# A nanobody against ketosteroid isomerase, edit by edit

The target, ketosteroid isomerase from Caulobacteraceae: MQTRRALIETLYEAYNRRDVAALVAALDPGVEWTNQLDGELLKGPEAVAEFWKSQFEVMLIEASPVAFEDLPDGRVAVSVAQTMRRADGQLWGSDHVTHTVTFGPSGLILKMEAS

The starting nanobody: QVQLQESGGGLVQAGGSLRLSCAASGSFSKYYINGWYRQAPGKLRELVAAIMGSGRTMYADSVKGRFTISRDNAKNTVYLQMNSLKAEDTAVYYCNAILYRDGEFNDYWGQGTQVTVSS

Computed backbone of the complex, before any changes:
Amino acid sequence: MQTRRALIETLYEAYNRRDVAALVAALDPGVEWTNQLDGELLKGPEAVAEFWKSQFEVMLIEASPVAFEDLPDGRVAVSVAQTMRRADGQLWGSDHVTHTVTFGPSGLILKMEAS
Amino acid sequence: QVQLQESGGGLVQAGGSLRLSCAASGSFSKYYINGWYRQAPGKLRELVAAIMGSGRTMYADSVKGRFTISRDNAKNTVYLQMNSLKAEDTAVYYCNAILYRDGEFNDYWGQGTQVTVSS
Repeated sequence: MQTRRALIETLYEAYNRRDVAALVAALDPGVEWTNQLDGELLKGPEAVAEFWKSQFEVMLIEASPVAFEDLPDGRVAVSVAQTMRRADGQLWGSDHVTHTVTFGPSGLILKMEAS
Repeated sequence: QVQLQESGGGLVQAGGSLRLSCAASGSFSKYYINGWYRQAPGKLRELVAAIMGSGRTMYADSVKGRFTISRDNAKNTVYLQMNSLKAEDTAVYYCNAILYRDGEFNDYWGQGTQVTVSS
């Protein structure tokens, strides 16, 4: 429980500093990640890393977890405040979303769903 | 290599409607984000609306409930339906696309189309 929350917090901290290696270290080898920009499902840590590297060149997202909820099925729902900007700094918007995290047998992140 | 062509601008009376279109041509793999921006004389360019490849949309507060962004992927065209137009909507409207091609994300802009709302 603390390990799962700590892992999620580390993920957002690494994301906000654009540390792809640290981001990948949090992912289960079987990870599936829904890409919010084009709606495609990214499969495996390498695909997710490649997407993040490319994303960081065109948009700036700051994601701040503000609340955590342990779900009965073992998932964690994370309430996230995020700010999205273009690479030139112009604001696209601010939003509040829920990220639902599924953990794999390794204790690493197996799935990330946003709502 | 990729070109964005806006159309649909013009002169309209307050309370009226216009539909802007932005057609993309050239070689690319997918849309990531389309957006409409506007710039009035003496003001900074501002976001009006954006649509992601997932279909999720974002709007400037000043246009929520009046403007709708949509995309036709088969035609590589993004639209801005502008209803209940006000004089303050007068501006040059620019189409923007962030596209993926040959392993790179690229940021493209149209030349703009004038929208003038008269009282």

The site combined a target helix bearing Phe51, Ser54, Gln55 and Val58, a loop from Gln36 to Asp38, and strands carrying Glu40, Met59, Met84, Arg86, Trp92 and Asp95. Numbering runs sequentially along each chain rather than following an antibody scheme.

All structures, gains, losses and neutral effects described here were computed, not measured. Each mutant was compared with the parent sequence, meaning the best design up to that point.

## p.Gly53Val

The predicted effect of p.Gly53Val in CDR2 was to leave binding about as it was. Glycine had only grazed target Leu37, whereas valine packed against it. Binder Phe105 also reached target Met59, but binder Leu47 and Ile98 lost contact with target Trp92 and Val58, respectively. These shifts may have cancelled out, and the edit was not kept.

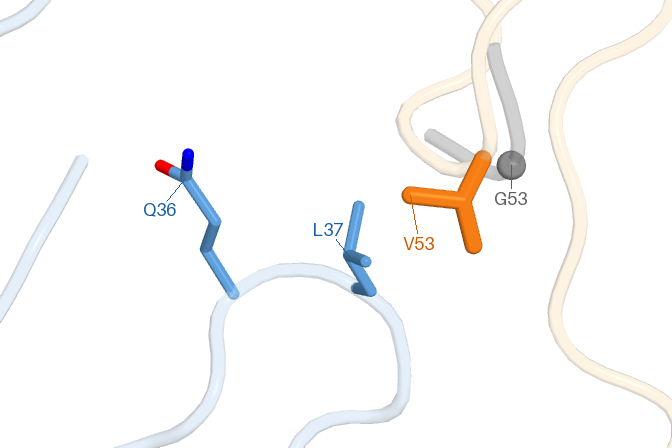
p.Gly53Val near target Gln36 and Leu37, with the old side chain gray, the new one orange and target residues blue. Here and below, any dashes link polar atoms that lie close in one sampled model; a bond that most other predictions lack is treated as absent in the text.

## p.Phe105Val

The CDR3 edit p.Phe105Val registered as probably neutral for predicted affinity. Phenylalanine had rested on target Phe51, Ser54 and Val58. The shorter valine gave up Phe51, at no evident cost in this background. The parent sequence stood.

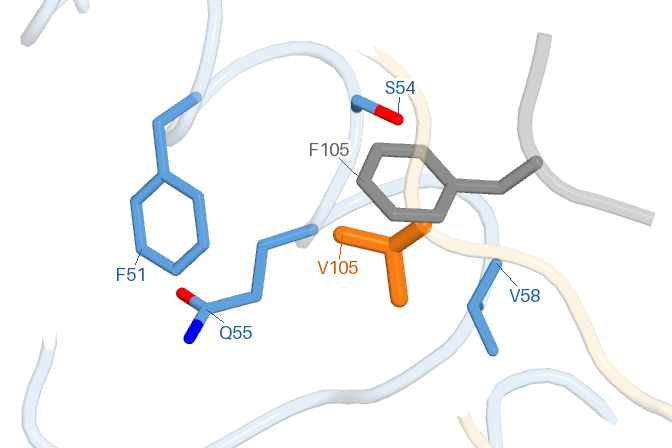
p.Phe105Val beside target Phe51, Ser54, Gln55 and Val58.

## p.Arg56Lys

Next to the parent sequence, the p.Arg56Lys mutant was predicted to bind about equally well. Lysine preserved this CDR2 position's salt bridge to target Asp95 and added some packing against it. Either positive side chain apparently served, and arginine stayed.

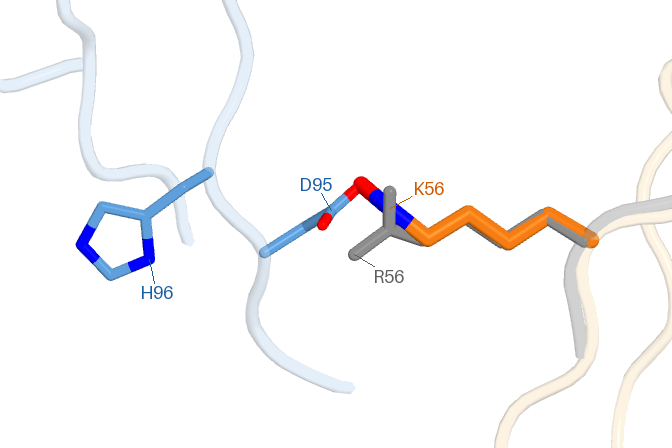
p.Arg56Lys near target Asp95 and His96.

## p.Lys30Arg

When p.Lys30Arg was introduced into CDR1, the modelled complex was essentially no tighter or weaker. Lysine had packed against target Asp38 and formed a salt bridge with it. Arginine lost the packing but bridged both Asp38 and Glu40. Exposed charge pairs often yield little because they compete with water, which may explain the result. The edit was set aside.

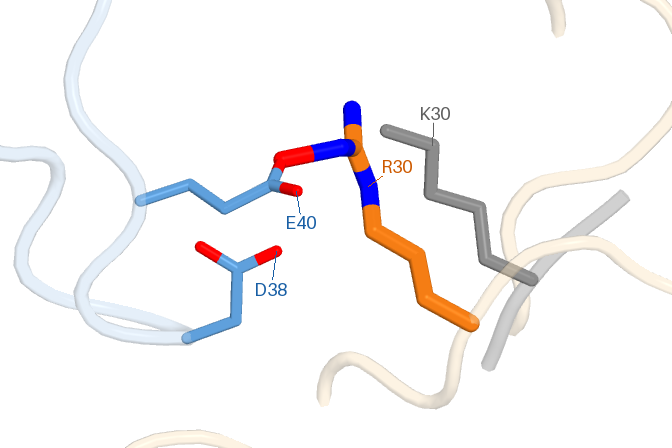
p.Lys30Arg with target Asp38 and Glu40.

## p.Ile33Asp, p.Arg56Lys and p.Ile98Val

According to the model, combining p.Ile33Asp, p.Arg56Lys and p.Ile98Val decreased binding. The mutant could not be placed reliably on the target and was dropped. Binder Ile33 had lain against target Met59 and Trp92, and binder Ile98 against Val58 and Trp92. Since Lys56 alone was neutral, a charge on this hydrophobic patch or a shorter residue 98 was the likelier cause, though neither was isolated.

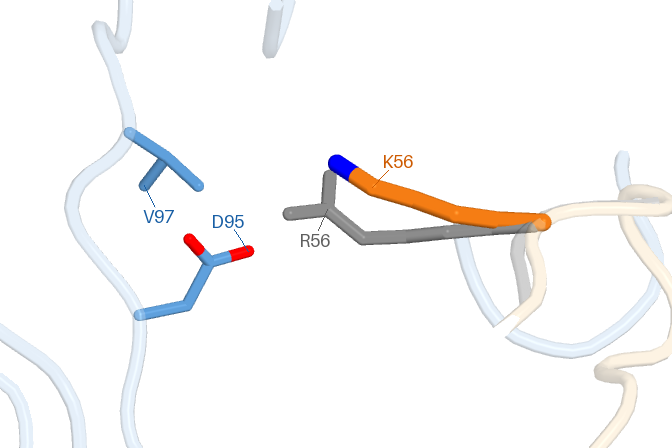
p.Arg56Lys near target Asp95 and Val97, with the mutant superposed on the parent's pose.

## p.Ile33Leu

In essence, p.Ile33Leu left predicted binding unchanged. Leucine touched the same target residues, Met59 and Trp92, suggesting that this CDR1 position tolerated different branching in a nonpolar side chain. Isoleucine was retained.

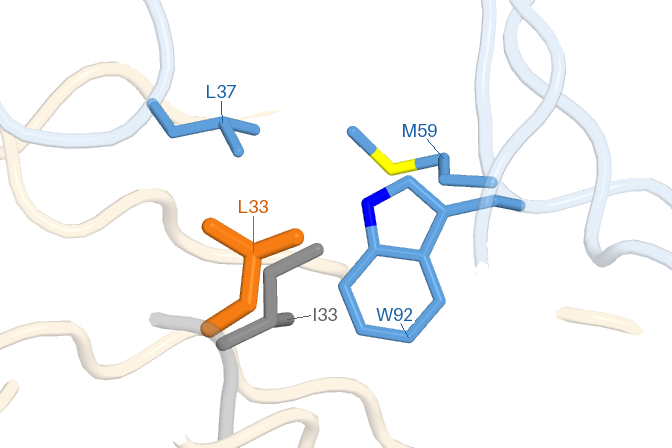
p.Ile33Leu among target Leu37, Met59 and Trp92.

## p.Tyr100Asn

The CDR3 edit p.Tyr100Asn registered as a predicted affinity gain. Tyrosine had made no consistent contact with the target, and asparagine merely brushed Asp38, so these contacts did not explain the gain. The smaller residue may have let the loops settle differently: binder Tyr32 and Phe105 now touched more of the target, and binder Gly53 formed a backbone hydrogen bond with target Leu37. This mutant became the parent sequence.

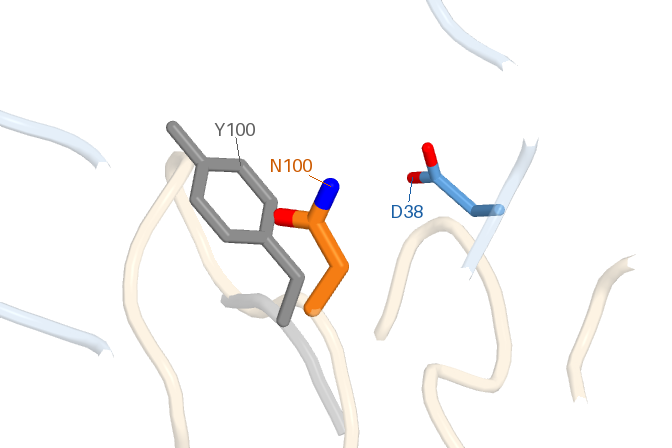
p.Tyr100Asn beside target Asp38.

## p.Met58Asn

Compared with the new parent sequence, the p.Met58Asn mutant was predicted to bind worse. This CDR2 methionine had lain across target Met84 and Gly93. Asparagine replaced that packing with a hydrogen bond to the backbone of target Trp92, while binder Arg56 leaned onto target Asp95. The polar bond apparently did not repay the lost nonpolar cover, and methionine stayed.

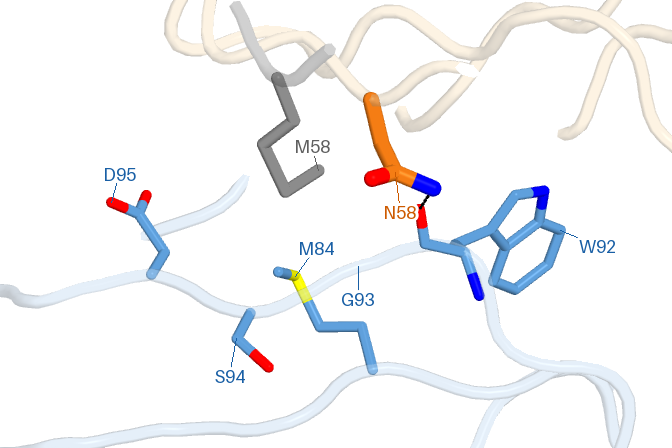
p.Met58Asn with target Met84, Trp92, Gly93, Ser94 and Asp95.

## p.Phe105Val with Asn100 present

When p.Phe105Val was introduced into this background, the modelled complex was weaker. Phenylalanine now spanned target Leu37, Phe51, Ser54, Gln55 and Val58, with a backbone hydrogen bond to Ser54. Valine kept only Val58. Binder Met52 and Met58 also lost target Met84 and Gly93, respectively, although binder Ile33 gained target Leu37. The once neutral edit seemingly had more to remove here, and it was rejected.

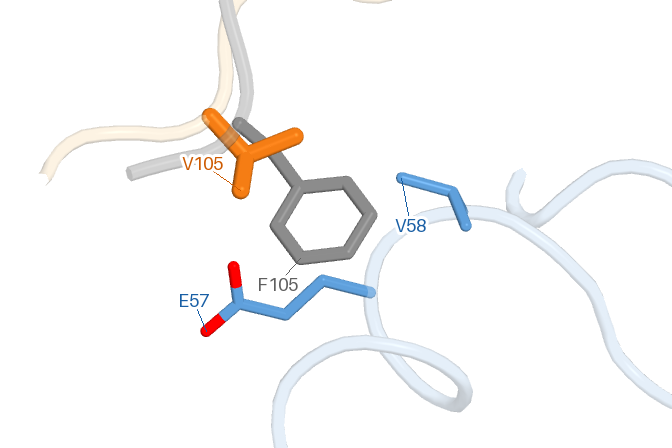
p.Phe105Val near target Glu57 and Val58.

## p.Tyr32Pro

The model indicated that p.Tyr32Pro in CDR1 decreased binding. Tyrosine had covered target Leu37, Asp38 and Phe51, whereas proline made no lasting contact. Binder Ser54 also lost a backbone hydrogen bond to target Leu37. Proline's short reach and constrained backbone probably outweighed new packing by binder Ile33 on target Leu37 and binder Met52 on target Trp92. Tyrosine remained.

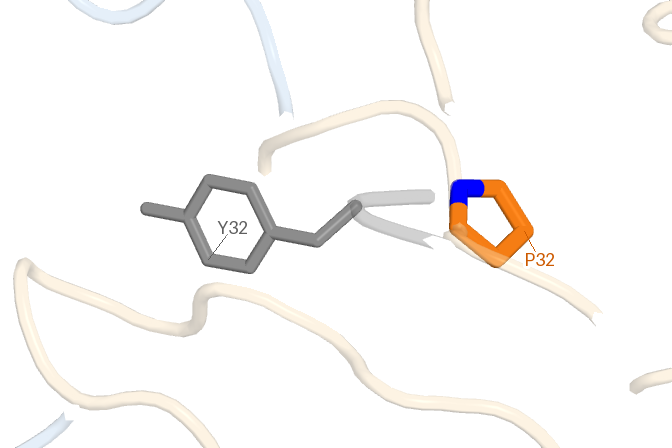
p.Tyr32Pro, with no target residue close enough to be drawn.

## p.Phe105Trp

What p.Phe105Trp did was reduce predicted binding. Despite its larger ring system, tryptophan held only target Ser54 and Val58, losing Leu37, Phe51, Gln55 and the backbone hydrogen bond. Together with the valine result in this background, that suggested shape mattered more than bulk. Phenylalanine was kept.

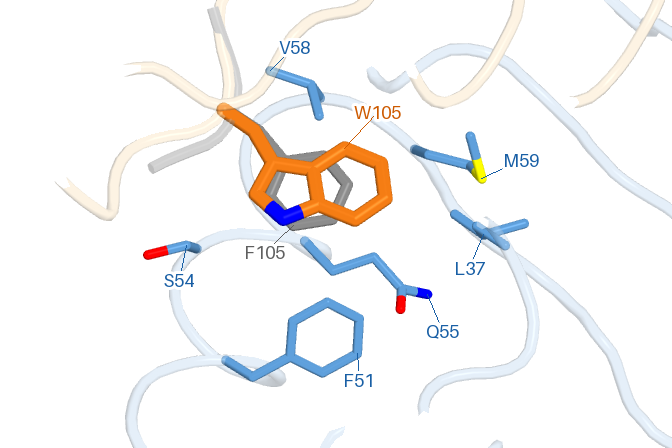
p.Phe105Trp amid target Leu37, Phe51, Ser54, Gln55, Val58 and Met59.

## p.Tyr32Ser, p.Gly53Pro and p.Ile98Thr

The combination of p.Tyr32Ser, p.Gly53Pro and p.Ile98Thr registered as a large predicted affinity loss. No dependable binding pose emerged, and the mutant was discarded. Serine removed the ring that had met target Leu37, Asp38 and Phe51. Proline, lacking an amide hydrogen, could have disturbed the backbone pairing with target Leu37, and threonine brought a hydroxyl where isoleucine had met target Val58 and Trp92. Their separate contributions were unknown.

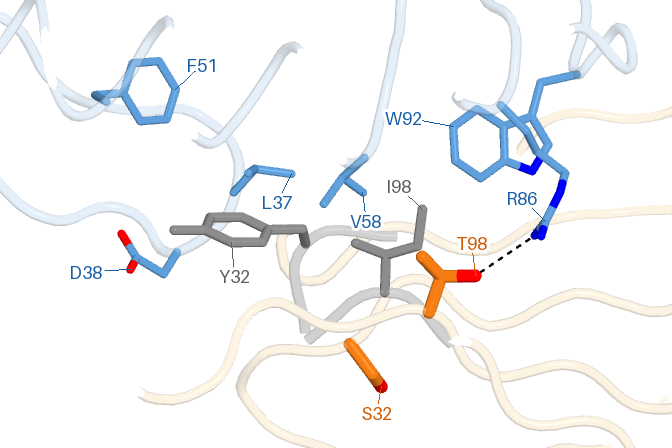
p.Ile98Thr and p.Tyr32Ser with target Leu37, Asp38, Phe51, Val58, Arg86 and Trp92.

## p.Ile33Val, p.Met52Phe and p.Arg56Lys

Next to the parent sequence, the mutant carrying p.Ile33Val, p.Met52Phe and p.Arg56Lys was predicted to bind better. In CDR2, Phe52 kept methionine's contacts with target Leu37 and Met84 and added Trp92. Binder Val33 held target Trp92 but released Met59. Binder Lys56 maintained the salt bridge to target Asp95, which binder Met58 now also touched. A smaller residue 33 may have made room for the ring, but no single edit could be credited. All three were carried forward.

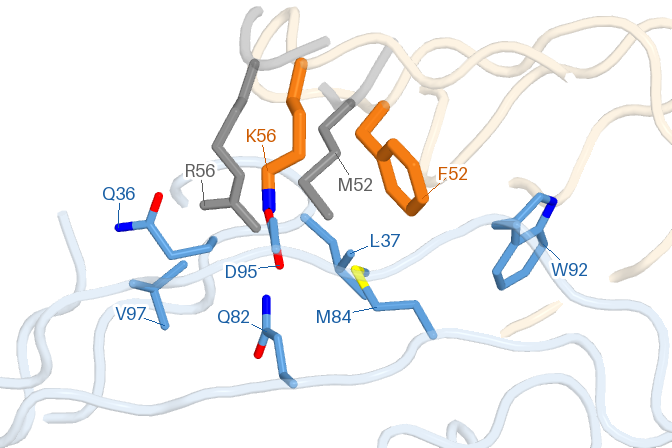
p.Arg56Lys and p.Met52Phe with target Gln36, Leu37, Gln82, Met84, Trp92, Asp95 and Val97.

## p.Ser54Asn

With p.Ser54Asn introduced into CDR2, the modelled complex was tighter. In this background the binder's serine had only skimmed target Gln36 and Leu37. Asparagine hydrogen-bonded to the Gln36 backbone, paired its own backbone with that of Leu37, and packed against Leu37. Its longer amide side chain probably suited the loop's exposed backbone.

Elsewhere, binder Tyr32 gained a hydrogen bond to target Gln55, and binder Tyr32 and Phe52 reached target Met59, while binder Phe105 withdrew from target Leu37 and Met59. This mutant became the parent sequence.

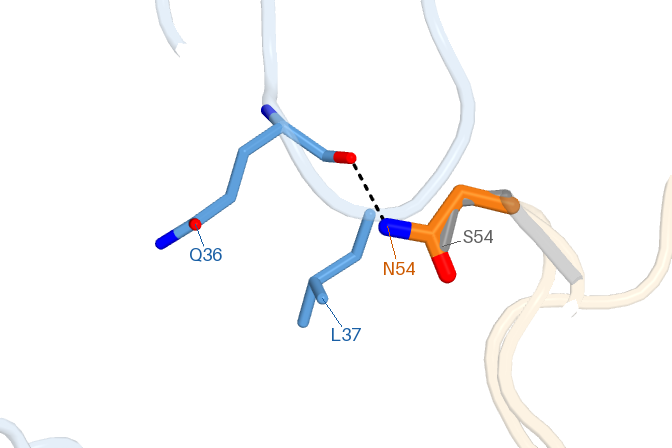
p.Ser54Asn beside target Gln36 and Leu37.

## p.Phe105Val with Asn54 present

According to the model, p.Phe105Val decreased binding in this setting. As in the starting design, valine kept target Ser54 and Val58 but lost Phe51. This time, binder Tyr32 also lost its bond to target Gln55, and both Tyr32 and Phe52 left target Met59. The ring may therefore have been supporting other binder residues, and it was retained.

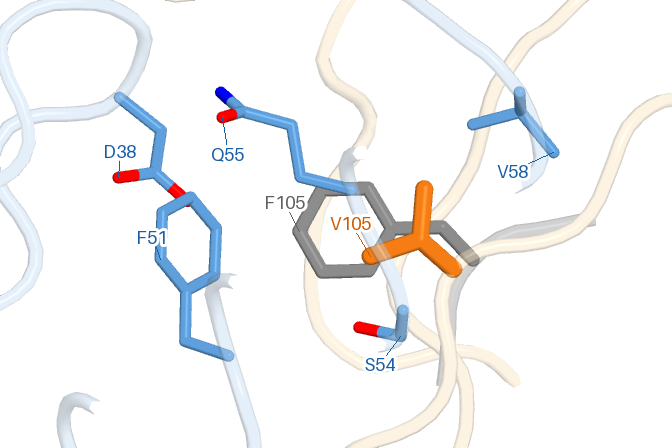
p.Phe105Val with target Asp38, Phe51, Ser54, Gln55 and Val58.

## p.Gly53Glu

The effect of p.Gly53Glu was to reduce predicted binding. Glycine's backbone hydrogen bond with target Leu37 gave way to contact between glutamate and target Asp38. Valine had been tolerated here before that bond appeared, so the lost bond and the meeting of like charges were both plausible causes. Glycine stayed.

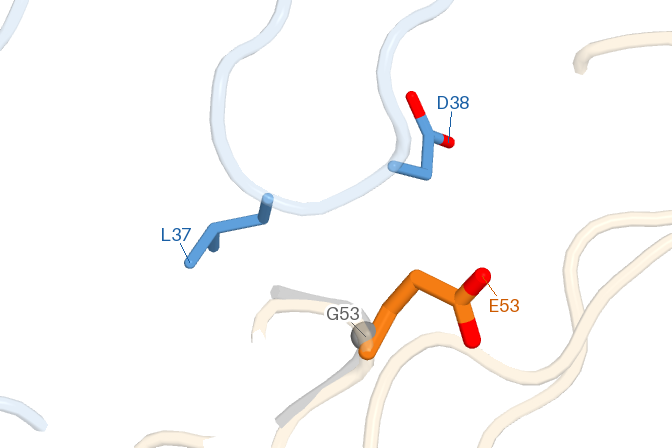
p.Gly53Glu near target Leu37 and Asp38.

## The final design and what the predictions favor

The best design carried p.Ile33Val, p.Met52Phe, p.Ser54Asn, p.Arg56Lys and p.Tyr100Asn. It was predicted to bind far better than the starting nanobody, with a confidently modelled interface.

Its sequence: QVQLQESGGGLVQAGGSLRLSCAASGSFSKYYVNGWYRQAPGKLRELVAAIFGNGKTMYADSVKGRFTISRDNAKNTVYLQMNSLKAEDTAVYYCNAILNRDGEFNDYWGQGTQVTVSS

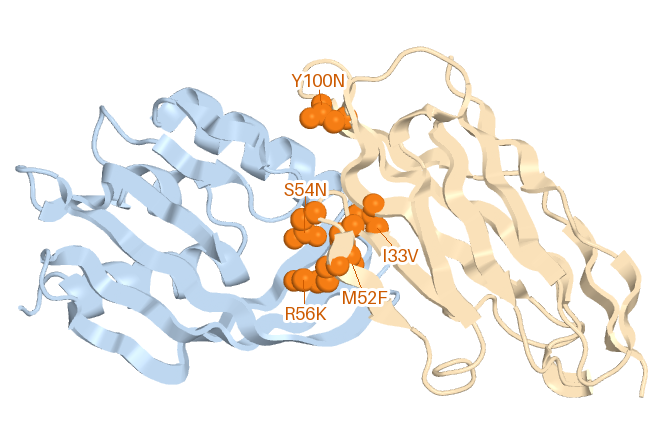
The final complex, with the target pale blue, the binder pale orange and the side chains that differ from the start as orange spheres.

The predictions favored nonpolar cover for the target's Trp92, Met84, Met59 and Val58, supplied by binder Val33, Phe52, Met58 and Ile98. Binder Tyr32 and Phe105 provided rings against target Phe51 and its surroundings. The target's Gln36–Leu37 loop suited backbone pairing through binder Gly53 and Asn54.

Among the polar positions, either lysine or arginine at binder 56 matched target Asp95. Asparagine was favored over tyrosine at binder 100, where it ultimately hydrogen-bonded to target Glu40. Binder Asn96 and Asp107 engaged target Arg86, and binder Tyr37 bonded to target Trp92, although these positions were never varied.

The predictions argued against asparagine at binder 58, proline at 32, glutamate at 53 beside target Asp38, and valine or tryptophan at 105 once the surrounding contacts had developed. Combinations that put polar or charged side chains on the hydrophobic patch were also disfavored.